Mutating an antibody against an acyl carrier protein

The target is an acyl carrier protein from Burkholderiales: MNASPSQTASLQADTVSDWLVDYLARKLSIDPKKIDTEATFAEYGVDSMIAIVMSGDLSSWAACDLNPTALYEYPSISALSQHICELKGQGALAAGSMA

The starting antibody Fv, numbered sequentially along each chain, is: VH: QVQLVQSGAEVKKPGASVKVSCKGSGYYFRRYSIHWVRQAPGQRLEWIGEIVPYDGETRYNQKFKGRVTLTVDISASTAYMELSSLRSEDTAVYYCARLRHKGSRFDIWGQGTLVTVSS VL: DVVMTQSPLSLPVTPGEPASISCRSSQSLLDSNGYNYLNWYLQKPGQSPQLLIYGASNRASGVPDRFSGSGSGTDFTLKISRVEAEDVGVYYCMQSFQTPYTFGQGTKVEIK

In silico complex, binder last:
């Protein structure tokens, strides 16, 4: 049985990016409109405890096995979103730039 | 590759309006504000305003006193600047630029659009 | 509006020699977190501006390490340790501390 068509079909990089923006904004108590998706998690002061919890929550939400070091290897929302999309077999950076 | 591509040069008469487009690609267009900056011949760069594509919120330099309107078409990943009641001193190259929100800097600029206002 | 003042406005240089450009703002650009909202751009002949330095001292991606920025508050400096022919153009400082964002007059760097 294939993964849920809606979950697999809709898990594009922009969808992951939006989830991560909302997640980071809540954890850091900042305006989600002010989140720079190409800035590093370190620039936002994400420590190792937040990174571990965040990677686990992301793995659960995206239904994929995410290495606990993923936020180090893909240190921005943009890079991590593309990685998740690639793990799920989706293309990178699709939303506003693709017609 | 992240880029901003602007519409071509325009020649206008005083009193007319001009609308310049700026199409973004290679990044999540909705998440980054687009700013407009102009440069008249031999003059410094001058900030015109900004638009946040996410919600359409705008902020304008008061110098333009309601003559400028910034809009966005999210589905086309395109921002627009309309400048009305053109004067000869509006002759300039008009740029769009993407603002990086962390640290507030323009990391990507459009190629510029020359607007010439003459009789 | 925050007034940005550059000096010199014209800077002829010999290739291989250092260059230094000053930028002063009419008010502090330093926020409560210690960040300076001061950026440097280079506009090469016939091109759009390109980002060199942000946050007073951070080089943008792809910018050679011969470029360095320093300063805080109201006084900022851009240095080029060894000017190369490709460095000619007009250098602008810009404040992004508050709207309207404002630019310095520009410093034209050219080979003498």
């Amino acid at each position: 049985m294939n993964a849920s068509p809606s979950q697999t079909a809709s898990l594009q990089a922009d969808t992951v990016s939006d989830w991560l923006v909302d997640y980071l904004a809540r954890k850091l108590s900042i305006d989600p409109k002010k989140i720079d998706t190409e800035a590093t998690f370190a620039e936002y002061g994400v420590d190792s405890m937040i990174a571990i919890v965040m990677s686990g929550d992301l793995s659960s939400w995206a239904a994929c096995d995410l290495n606990p070091t993923a936020l180090y290897e893909y240190p921005s929302i943009s890079a991590l979103s593309q990685h998740i999309c690639e793990l799920k077999g989706q293309g990178a950076l699709a939303a506003g730039s693709m017609a | 590759q992240v880029q901003l591509v602007q519409s071509g040069a325009e020649v206008k008469k005083p009193g007319a309006s001009v609308k310049v487009s700026c199409k973004g690609s290679g990044y999540y267009f909705r998440r980054y504000s687009i700013h407009w900056v102009r440069q008249a011949p031999g003059q410094r760069l001058e900030w015109i305003g900004e638009i946040v594509p996410y919600d359409g919120e705008t902020r304008y330099n008061q110098k333009f006193k309601g003559r400028v309107t910034l809009t966005v078409d999210i589905s086309a990943s395109t921002a627009y600047m309309e400048l009305s009641s053109l004067r000869s001193e509006d002759t300039a190259v008009y740029y769009c630029a993407r603002l990086r929100h962390k640290g507030s800097r323009f990391d990507i600029w459009g190629q510029g659009t020359l607007v010439t206002v003459s009789s | 509006d925050v007034v940005m003042t550059q000096s010199p406005l014209s800077l002829p240089v010999t290739p291989g020699e250092p260059a230094s450009i000053s930028c002063r703002s009419s008010q502090s650009l330093l926020d409560s977190n210690g960040y300076n909202y001061l950026n440097w751009y280079l506009q090469k002949p016939g091109q759009s501006p390109q980002l060199l330095i942000y946050g007073a001292s951070n080089r943008a991606s792809g910018v050679p390490d011969r470029f360095s920025g320093s300063g805080s508050g109201t006084d900022f400096t851009l240095k080029i340790s060894r000017v190369e022919a490709e460095d000619v153009g007009v250098y602008y400082c810009m404040q992004s501390f508050q709207t309207p964002y404002t630019f310095g007059q520009g410093t034209k760097v050219e080979i003498k």

All structures and binding effects here are model predictions, not experimental findings.

Heavy-chain Tyr32Phe: keep or toss? Toss, as predicted binding gets far worse. In CDR-H1, the first heavy-chain binding loop, the tyrosine rests against target Asp36 and Glu38 and hydrogen-bonds to Asp36, Thr37 and the backbone of Thr37 and Glu38. Phenylalanine keeps the ring but lacks the hydroxyl, and the variant cannot be placed reliably on the target. The starting design seems to depend on that hydroxyl as an anchor.

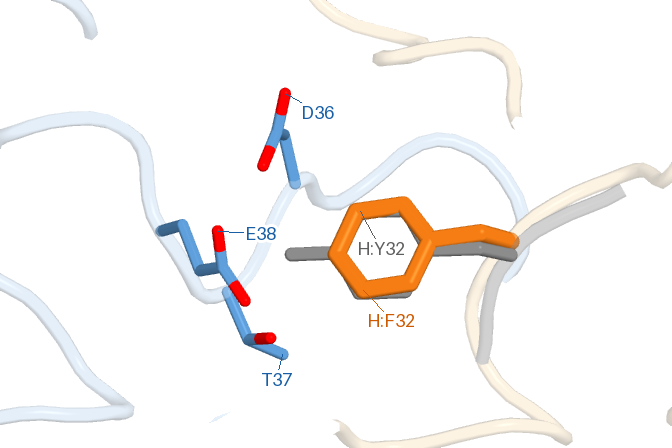
Heavy-chain Tyr32Phe overlaid on the starting pose, with the old side chain in gray, the new one in orange and target Asp36, Thr37 and Glu38 in blue. Throughout, dashed lines are the polar contacts of just the one model drawn; the description keeps to bonds found in a majority of the models.

Would heavy-chain Tyr32Phe together with His101Gln be a gain or a loss? A predicted gain, and the pair becomes the current lead. Phe32 retains only a contact with target Glu38. In CDR-H3, His101 offers just a hydrogen bond from its backbone to target Asp36. Gln101 keeps that, adds bonds to the backbone of target Lys33 and Ile35, and lies along Lys34, Ile35 and Asp36.

Since Tyr32Phe alone does badly, the glutamine makes the difference. Its flexible amide suits exposed backbone, and it probably supplies an anchor in place of the lost hydroxyl.

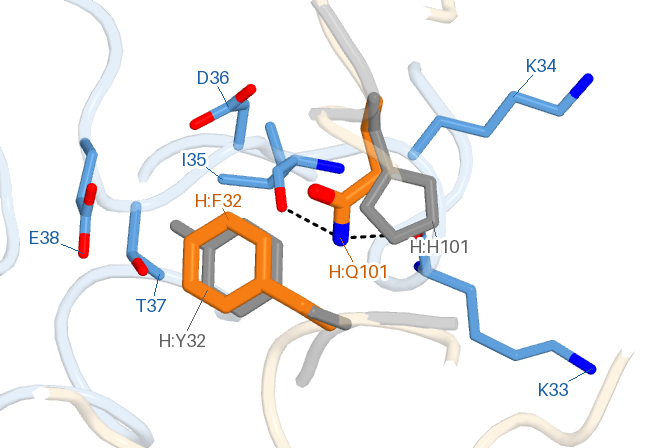
Heavy-chain His101Gln and Tyr32Phe beside target residues Lys33 through Glu38.

Suppose heavy-chain Asp55Lys and Arg98Trp are introduced. Is binding predicted to drop? Yes, steeply, and no dependable complex emerges. In the current lead, Asp55 in CDR-H2 forms a salt bridge with target Lys33, and Arg98 in CDR-H3 forms one with target Glu38. One mutation sets a positive charge against another, and the other swaps a charge for a bulky ring. Either could be responsible.

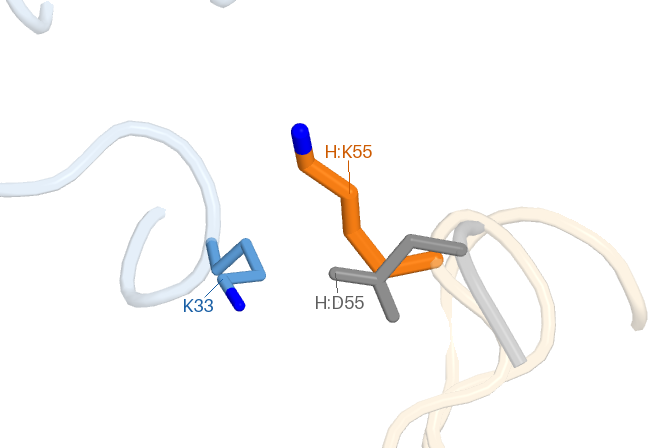
Heavy-chain Asp55Lys near target Lys33, overlaid on the earlier pose.

Does heavy-chain Lys102His favor or disfavor binding? It strongly disfavors it in the model. Lys102 in CDR-H3 nestles against target Asp36, Ala39, Glu43 and Tyr44, hydrogen-bonding to the Glu43 backbone and, through its own backbone, to Asp36. Histidine touches the same residues but makes neither bond. The antibody also shifts, and heavy-chain Gln101 loses its bonds to target Lys33 and Ile35. A rigid ring may fit here only by displacing the loop.

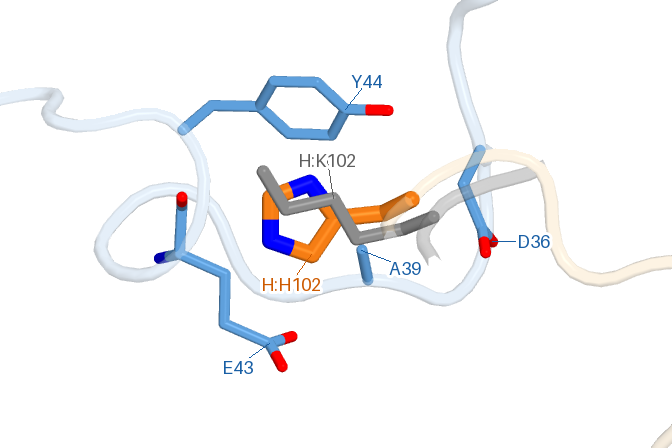
Heavy-chain Lys102His among target Asp36, Ala39, Glu43 and Tyr44.

What do heavy-chain Phe32Arg and Gln101Lys do to binding strength? Predicted strength falls sharply, leaving no trustworthy pose. Extra positive charge looks attractive near target Asp36 and Glu38, but it replaces both the ring against Glu38 and the amide that bonds to the target's Lys33 and Ile35 backbone. The new lysine might also be repelled by target Lys33 and Lys34.

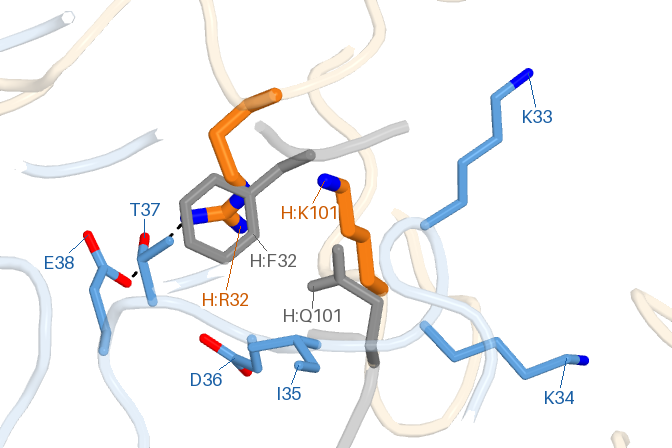
Heavy-chain Gln101Lys and Phe32Arg with target residues Lys33 through Glu38.

Is heavy-chain Arg100Pro one to keep or toss? Toss: modelled binding is much worse, with no clear docking position. Arg100 in CDR-H3 lies against target Asp36 and Glu38 and forms salt bridges with both. Proline has neither the charge nor the reach for this, and its constrained backbone may also reshape the loop.

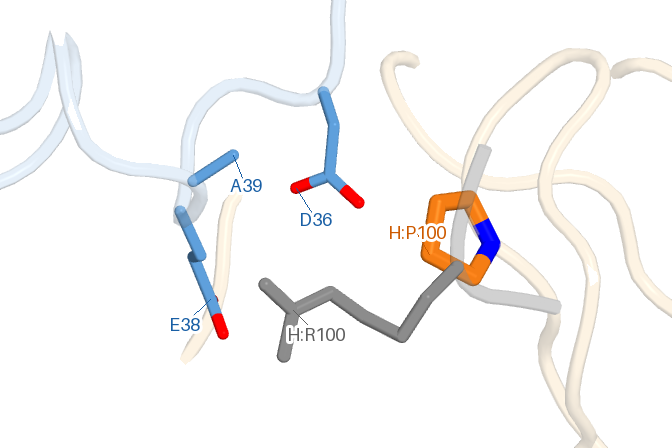
Heavy-chain Arg100Pro overlaid on the earlier pose, with target Asp36, Glu38 and Ala39.

Would heavy-chain Glu57Asp with Arg100Lys be a gain or a loss? A large predicted loss, and the binding mode becomes uncertain. Glu57 in CDR-H2 pairs with target Lys33, while Arg100 bridges target Asp36 and Glu38. Both mutations preserve charge, which suggests that geometry matters at one or both sites. Aspartate is a carbon shorter than glutamate, and lysine lacks the broad guanidinium group that helps arginine engage two acids at once.

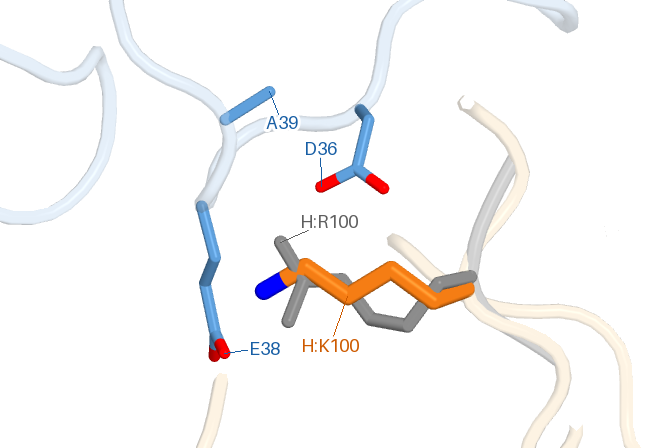
Heavy-chain Arg100Lys beside target Asp36, Glu38 and Ala39, in the earlier pose.

Assume heavy-chain Arg31Leu and Phe32His go into CDR-H1. Is binding predicted to drop? Yes, by a lot, and the model cannot settle on a complex. Arg31 forms a salt bridge with target Asp18, on a helix, and touches Thr37. Leucine cannot pair with an acid, while histidine puts a smaller, more polar ring where Phe32 meets target Glu38. This variant cannot separate the two effects.

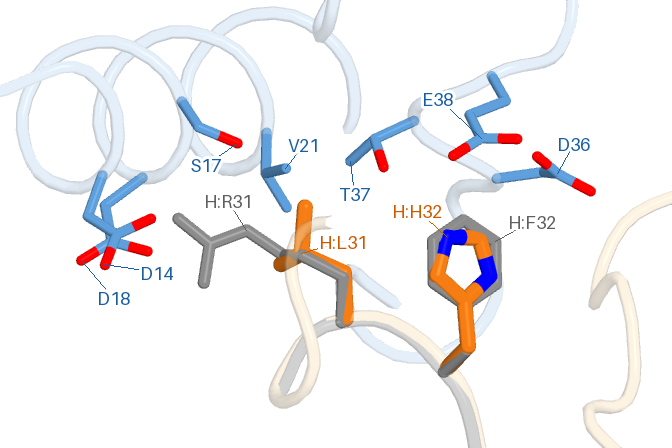
Heavy-chain Arg31Leu and Phe32His overlaid on the earlier pose, with target residues including Asp18, Thr37 and Glu38.

Do heavy-chain Phe32Arg and Asp55Trp favor or disfavor binding? They are predicted to disfavor it heavily. The mutations remove the ring against target Glu38 and one of the acids paired with target Lys33. With no reliable structure for the variant, the cause is open, though a large neutral tryptophan is an unlikely substitute for a salt bridge.

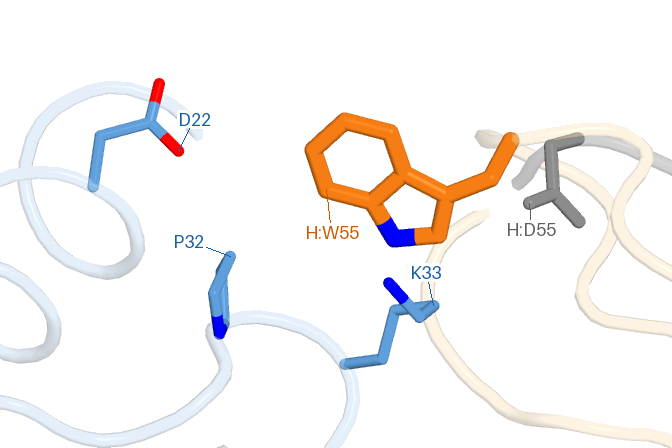
Heavy-chain Asp55Trp with target Asp22, Pro32 and Lys33.

How do heavy-chain Tyr28Asp and Arg100Tyr affect binding strength? Computed strength decreases greatly, and the antibody has no convincing placement. Tyr28 in CDR-H1 leans on target Asp14, so an aspartate there could bring like charges together. Tyrosine at heavy-chain position 100 cannot form the salt bridges to target Asp36 and Glu38. This is consistent with a need for Arg100, although only the proline variant changes it alone.

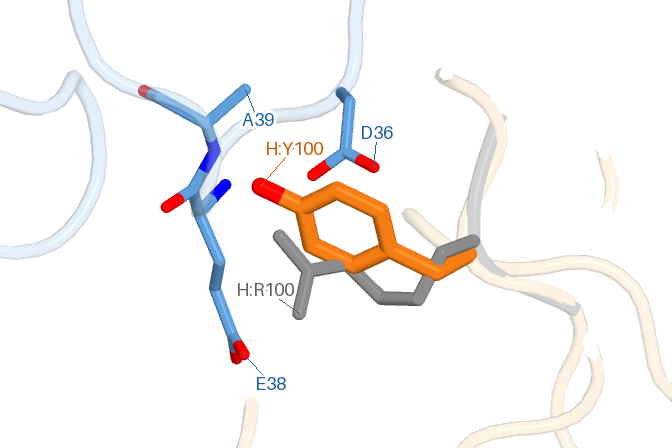
Heavy-chain Arg100Tyr laid onto the earlier pose, near target Asp36, Glu38 and Ala39.

Heavy-chain Phe32Lys with Arg98Lys: keep or toss? Either, since predicted binding is about the same, and the current lead stays. Lys32 preserves the contact with target Glu38 and adds salt bridges to Asp36 and Glu38, while Lys98 maintains the arginine's bridge to Glu38. Additional salt bridges need not bring a net benefit, perhaps because charged groups must shed water to form them. The two mutations could also offset each other.

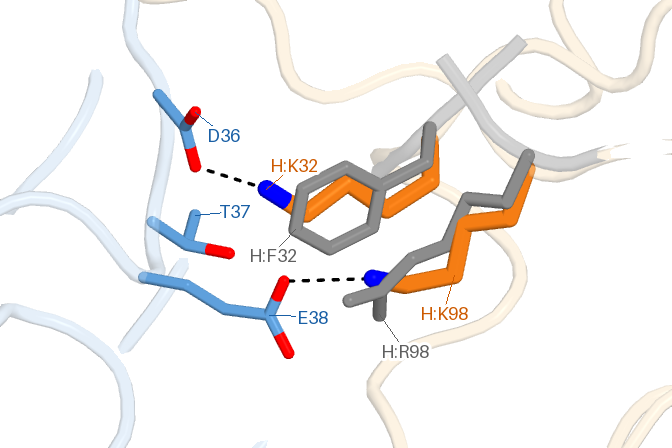
Heavy-chain Phe32Lys and Arg98Lys with target Asp36, Thr37 and Glu38.

Would heavy-chain Tyr28Ser plus Lys102Leu be a gain or a loss? A gain in modelled binding, and both join the current lead. Ser28 only grazes target Asp14, where the tyrosine rests against it. Leu102 gives up lysine's hydrogen bond to the target's Glu43 backbone, but keeps its own backbone bond to Asp36 and the contacts with Asp36, Ala39, Glu43 and Tyr44. That patch apparently needs no positive charge and may suit a hydrocarbon side chain, though either mutation could account for the improvement.

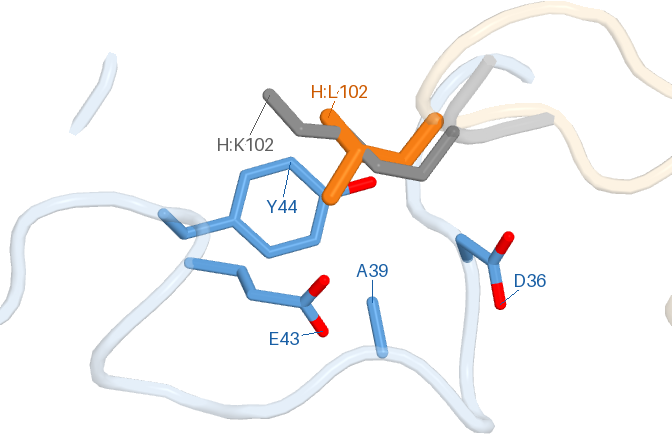
Heavy-chain Lys102Leu among target Asp36, Ala39, Glu43 and Tyr44.

If heavy-chain Arg30Gly and Arg98Leu are introduced, is binding predicted to drop? Yes, severely, with no credible bound arrangement. In the current lead, Arg30 in CDR-H1 pairs with target Asp18, and Arg98 with target Glu38. Neutral replacements remove a salt bridge at each of two acidic patches, a plausible reason for the decline.

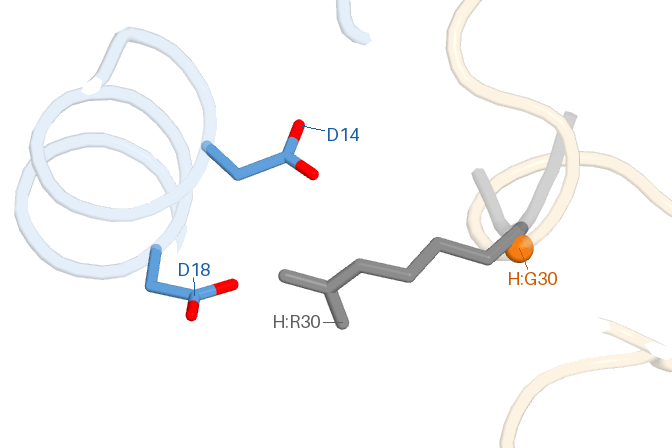
Heavy-chain Arg30Gly overlaid on the earlier pose, with target Asp14 and Asp18.

Do heavy-chain Phe32Leu and Leu102Ile favor or disfavor binding? The prediction strongly disfavors them. Leu32 still touches target Glu38 and adds Asp36, while Ile102 makes the same contacts as leucine. Elsewhere, heavy-chain Arg98 loses its salt bridge to target Glu38, and heavy-chain Arg31 trades its contact and hydrogen bond with target Ser17 for a contact with Val21. Small changes in shape may therefore do their harm by disturbing neighbors.

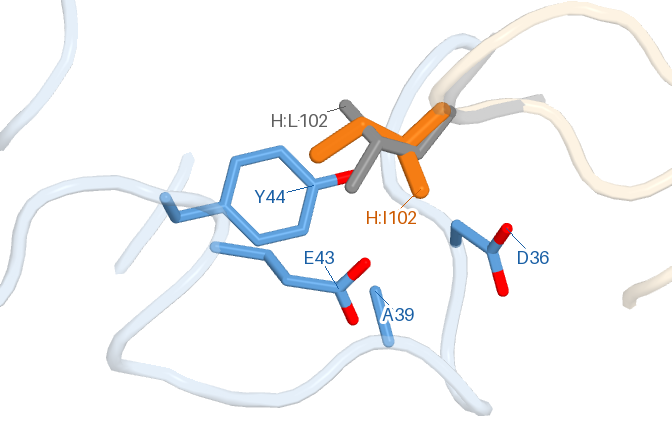
Heavy-chain Leu102Ile with target Asp36, Ala39, Glu43 and Tyr44.

What is the impact of heavy-chain Phe32Tyr with Leu102Ile? Predicted binding strength decreases, though less drastically. Tyrosine restores the original hydrogen bonds to the target's Asp36 to Glu38 stretch, and Ile102 again matches leucine's contacts. Heavy-chain Arg30 gains a bond to the target's Asp14 backbone, but heavy-chain Gln101 no longer rests on target Ile35, and heavy-chain Arg31 again moves from target Ser17 to Val21. Isoleucine, which branches close to the backbone, is a suspect in both variants, but it is not tested alone.

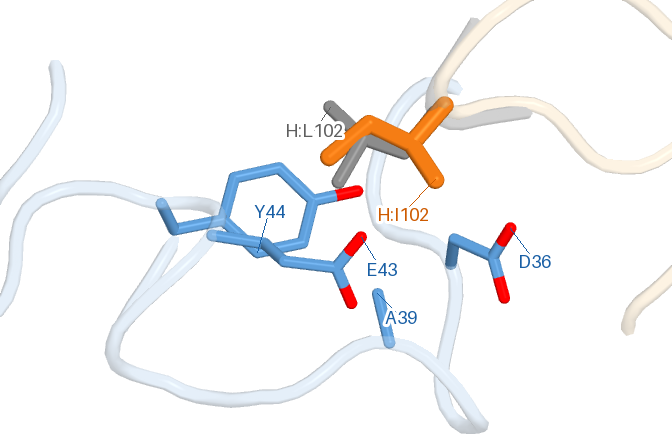
Target Asp36, Ala39, Glu43 and Tyr44 around heavy-chain Leu102Ile.

Heavy-chain Phe32His by itself: keep or toss? Toss, because computed binding is far worse. Histidine leaves target Glu38, touching Asp36 and hydrogen-bonding to Thr37 instead, and heavy-chain Arg31 makes the same move from target Ser17 to Val21. Contact with Glu38 may be worth more than the new bond, but these changes do not fully explain so large a loss.

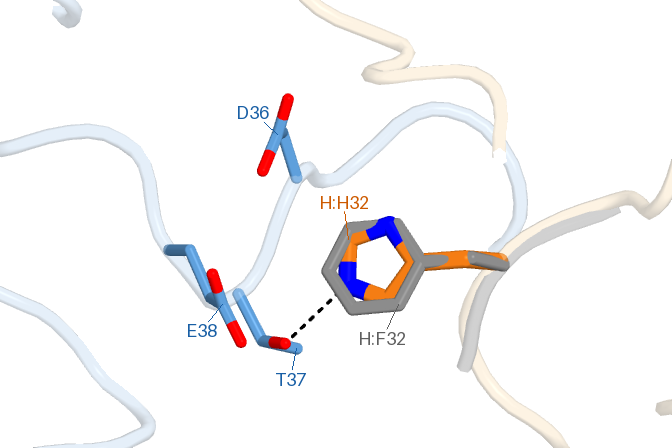
Heavy-chain Phe32His beside target Asp36, Thr37 and Glu38.

Would heavy-chain Phe32Arg with Leu102His be a gain or a loss? A heavy predicted loss, with no pose firm enough to interpret. Polar residues replace both the phenylalanine against target Glu38 and the leucine against the target's Ala39 and Tyr44 patch. Histidine at heavy-chain position 102 has already done poorly alone, so it may suffice to explain this result.

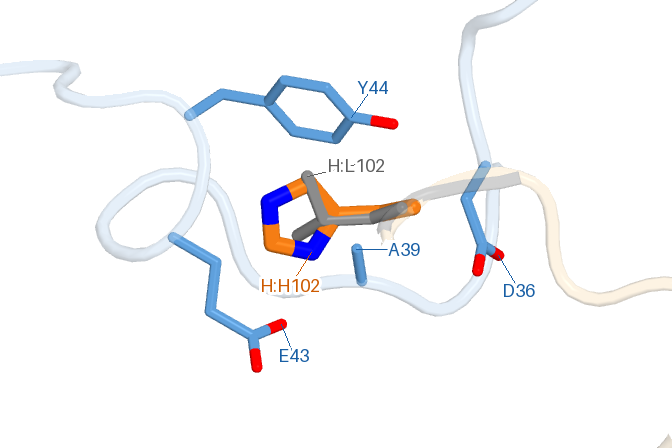
Heavy-chain Leu102His among target Asp36, Ala39, Glu43 and Tyr44.

Suppose heavy-chain Val52Phe is introduced. Is binding predicted to drop? No, it is predicted to rise, and this variant becomes the current lead. Val52 in CDR-H2 makes no consistent contact with the target, whereas phenylalanine reaches target Lys33. The ring probably covers the lysine's hydrocarbon stem while heavy-chain Asp55 and Glu57 pair with its charged tip.

Heavy-chain Arg30 also gains contact with target Asp14 and a bond to its backbone. Heavy-chain Arg31 once more leaves target Ser17 for Val21, so that move accompanies both gains and losses and says little by itself.

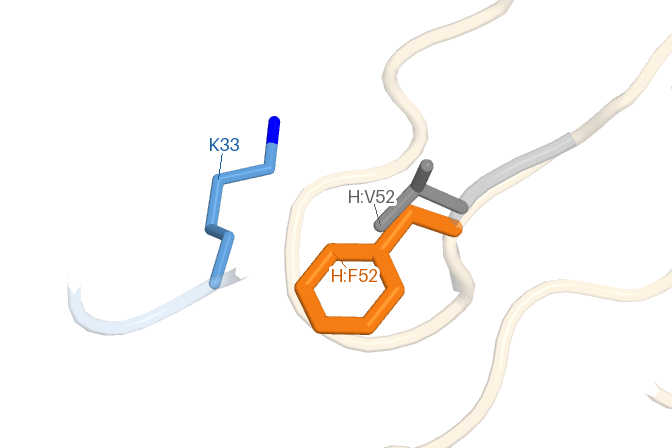
Heavy-chain Val52Phe beside target Lys33.

That variant is the best overall, carrying heavy-chain Tyr28Ser, Tyr32Phe, Val52Phe, His101Gln and Lys102Leu. Its interface is confidently modelled, and it is predicted to bind far better than the starting design.

Its sequence is: VH: QVQLVQSGAEVKKPGASVKVSCKGSGYSFRRFSIHWVRQAPGQRLEWIGEIFPYDGETRYNQKFKGRVTLTVDISASTAYMELSSLRSEDTAVYYCARLRQLGSRFDIWGQGTLVTVSS VL: DVVMTQSPLSLPVTPGEPASISCRSSQSLLDSNGYNYLNWYLQKPGQSPQLLIYGASNRASGVPDRFSGSGSGTDFTLKISRVEAEDVGVYYCMQSFQTPYTFGQGTKVEIK

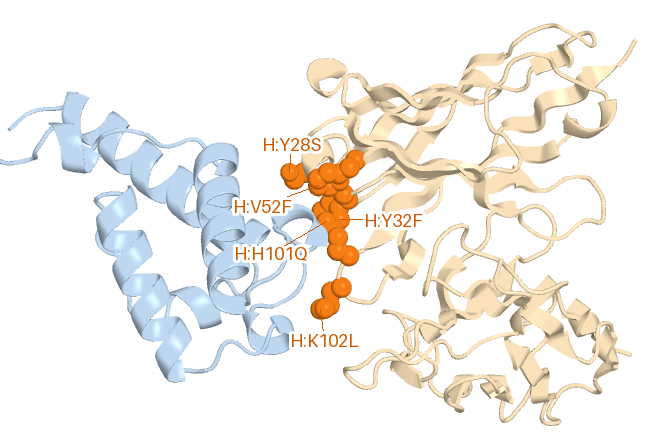
The whole final complex, with the target in pale blue, the antibody in pale orange and the side chains that differ from the start as orange spheres.

For this target, the predictions favor an interface carried by the heavy-chain loops, with charges matched patch by patch. Heavy-chain Arg30 and Arg31 meet the acidic helix bearing target Asp14 and Asp18. Heavy-chain Arg100 spans target Asp36 and Glu38, supported by a positive residue at position 98, where lysine is tolerated alongside Lys32. Target Lys33 calls for the opposite charge, from heavy-chain Asp55 and Glu57, plus a ring at position 52.

Between those charges, the predictions favor heavy-chain glutamine at 101 to bond with the target's backbone, leucine at 102 against target Ala39 and Tyr44, and phenylalanine at 32 against target Glu38, provided Gln101 is present. They argue against histidine at heavy-chain 32 or 102 and proline at 100. On the weaker evidence of paired mutations, they also discourage arginine at 32, isoleucine at 102, and removing or shortening the salt-bridging side chains at 55, 57 and 100, or neutralizing those at 30, 31 and 98.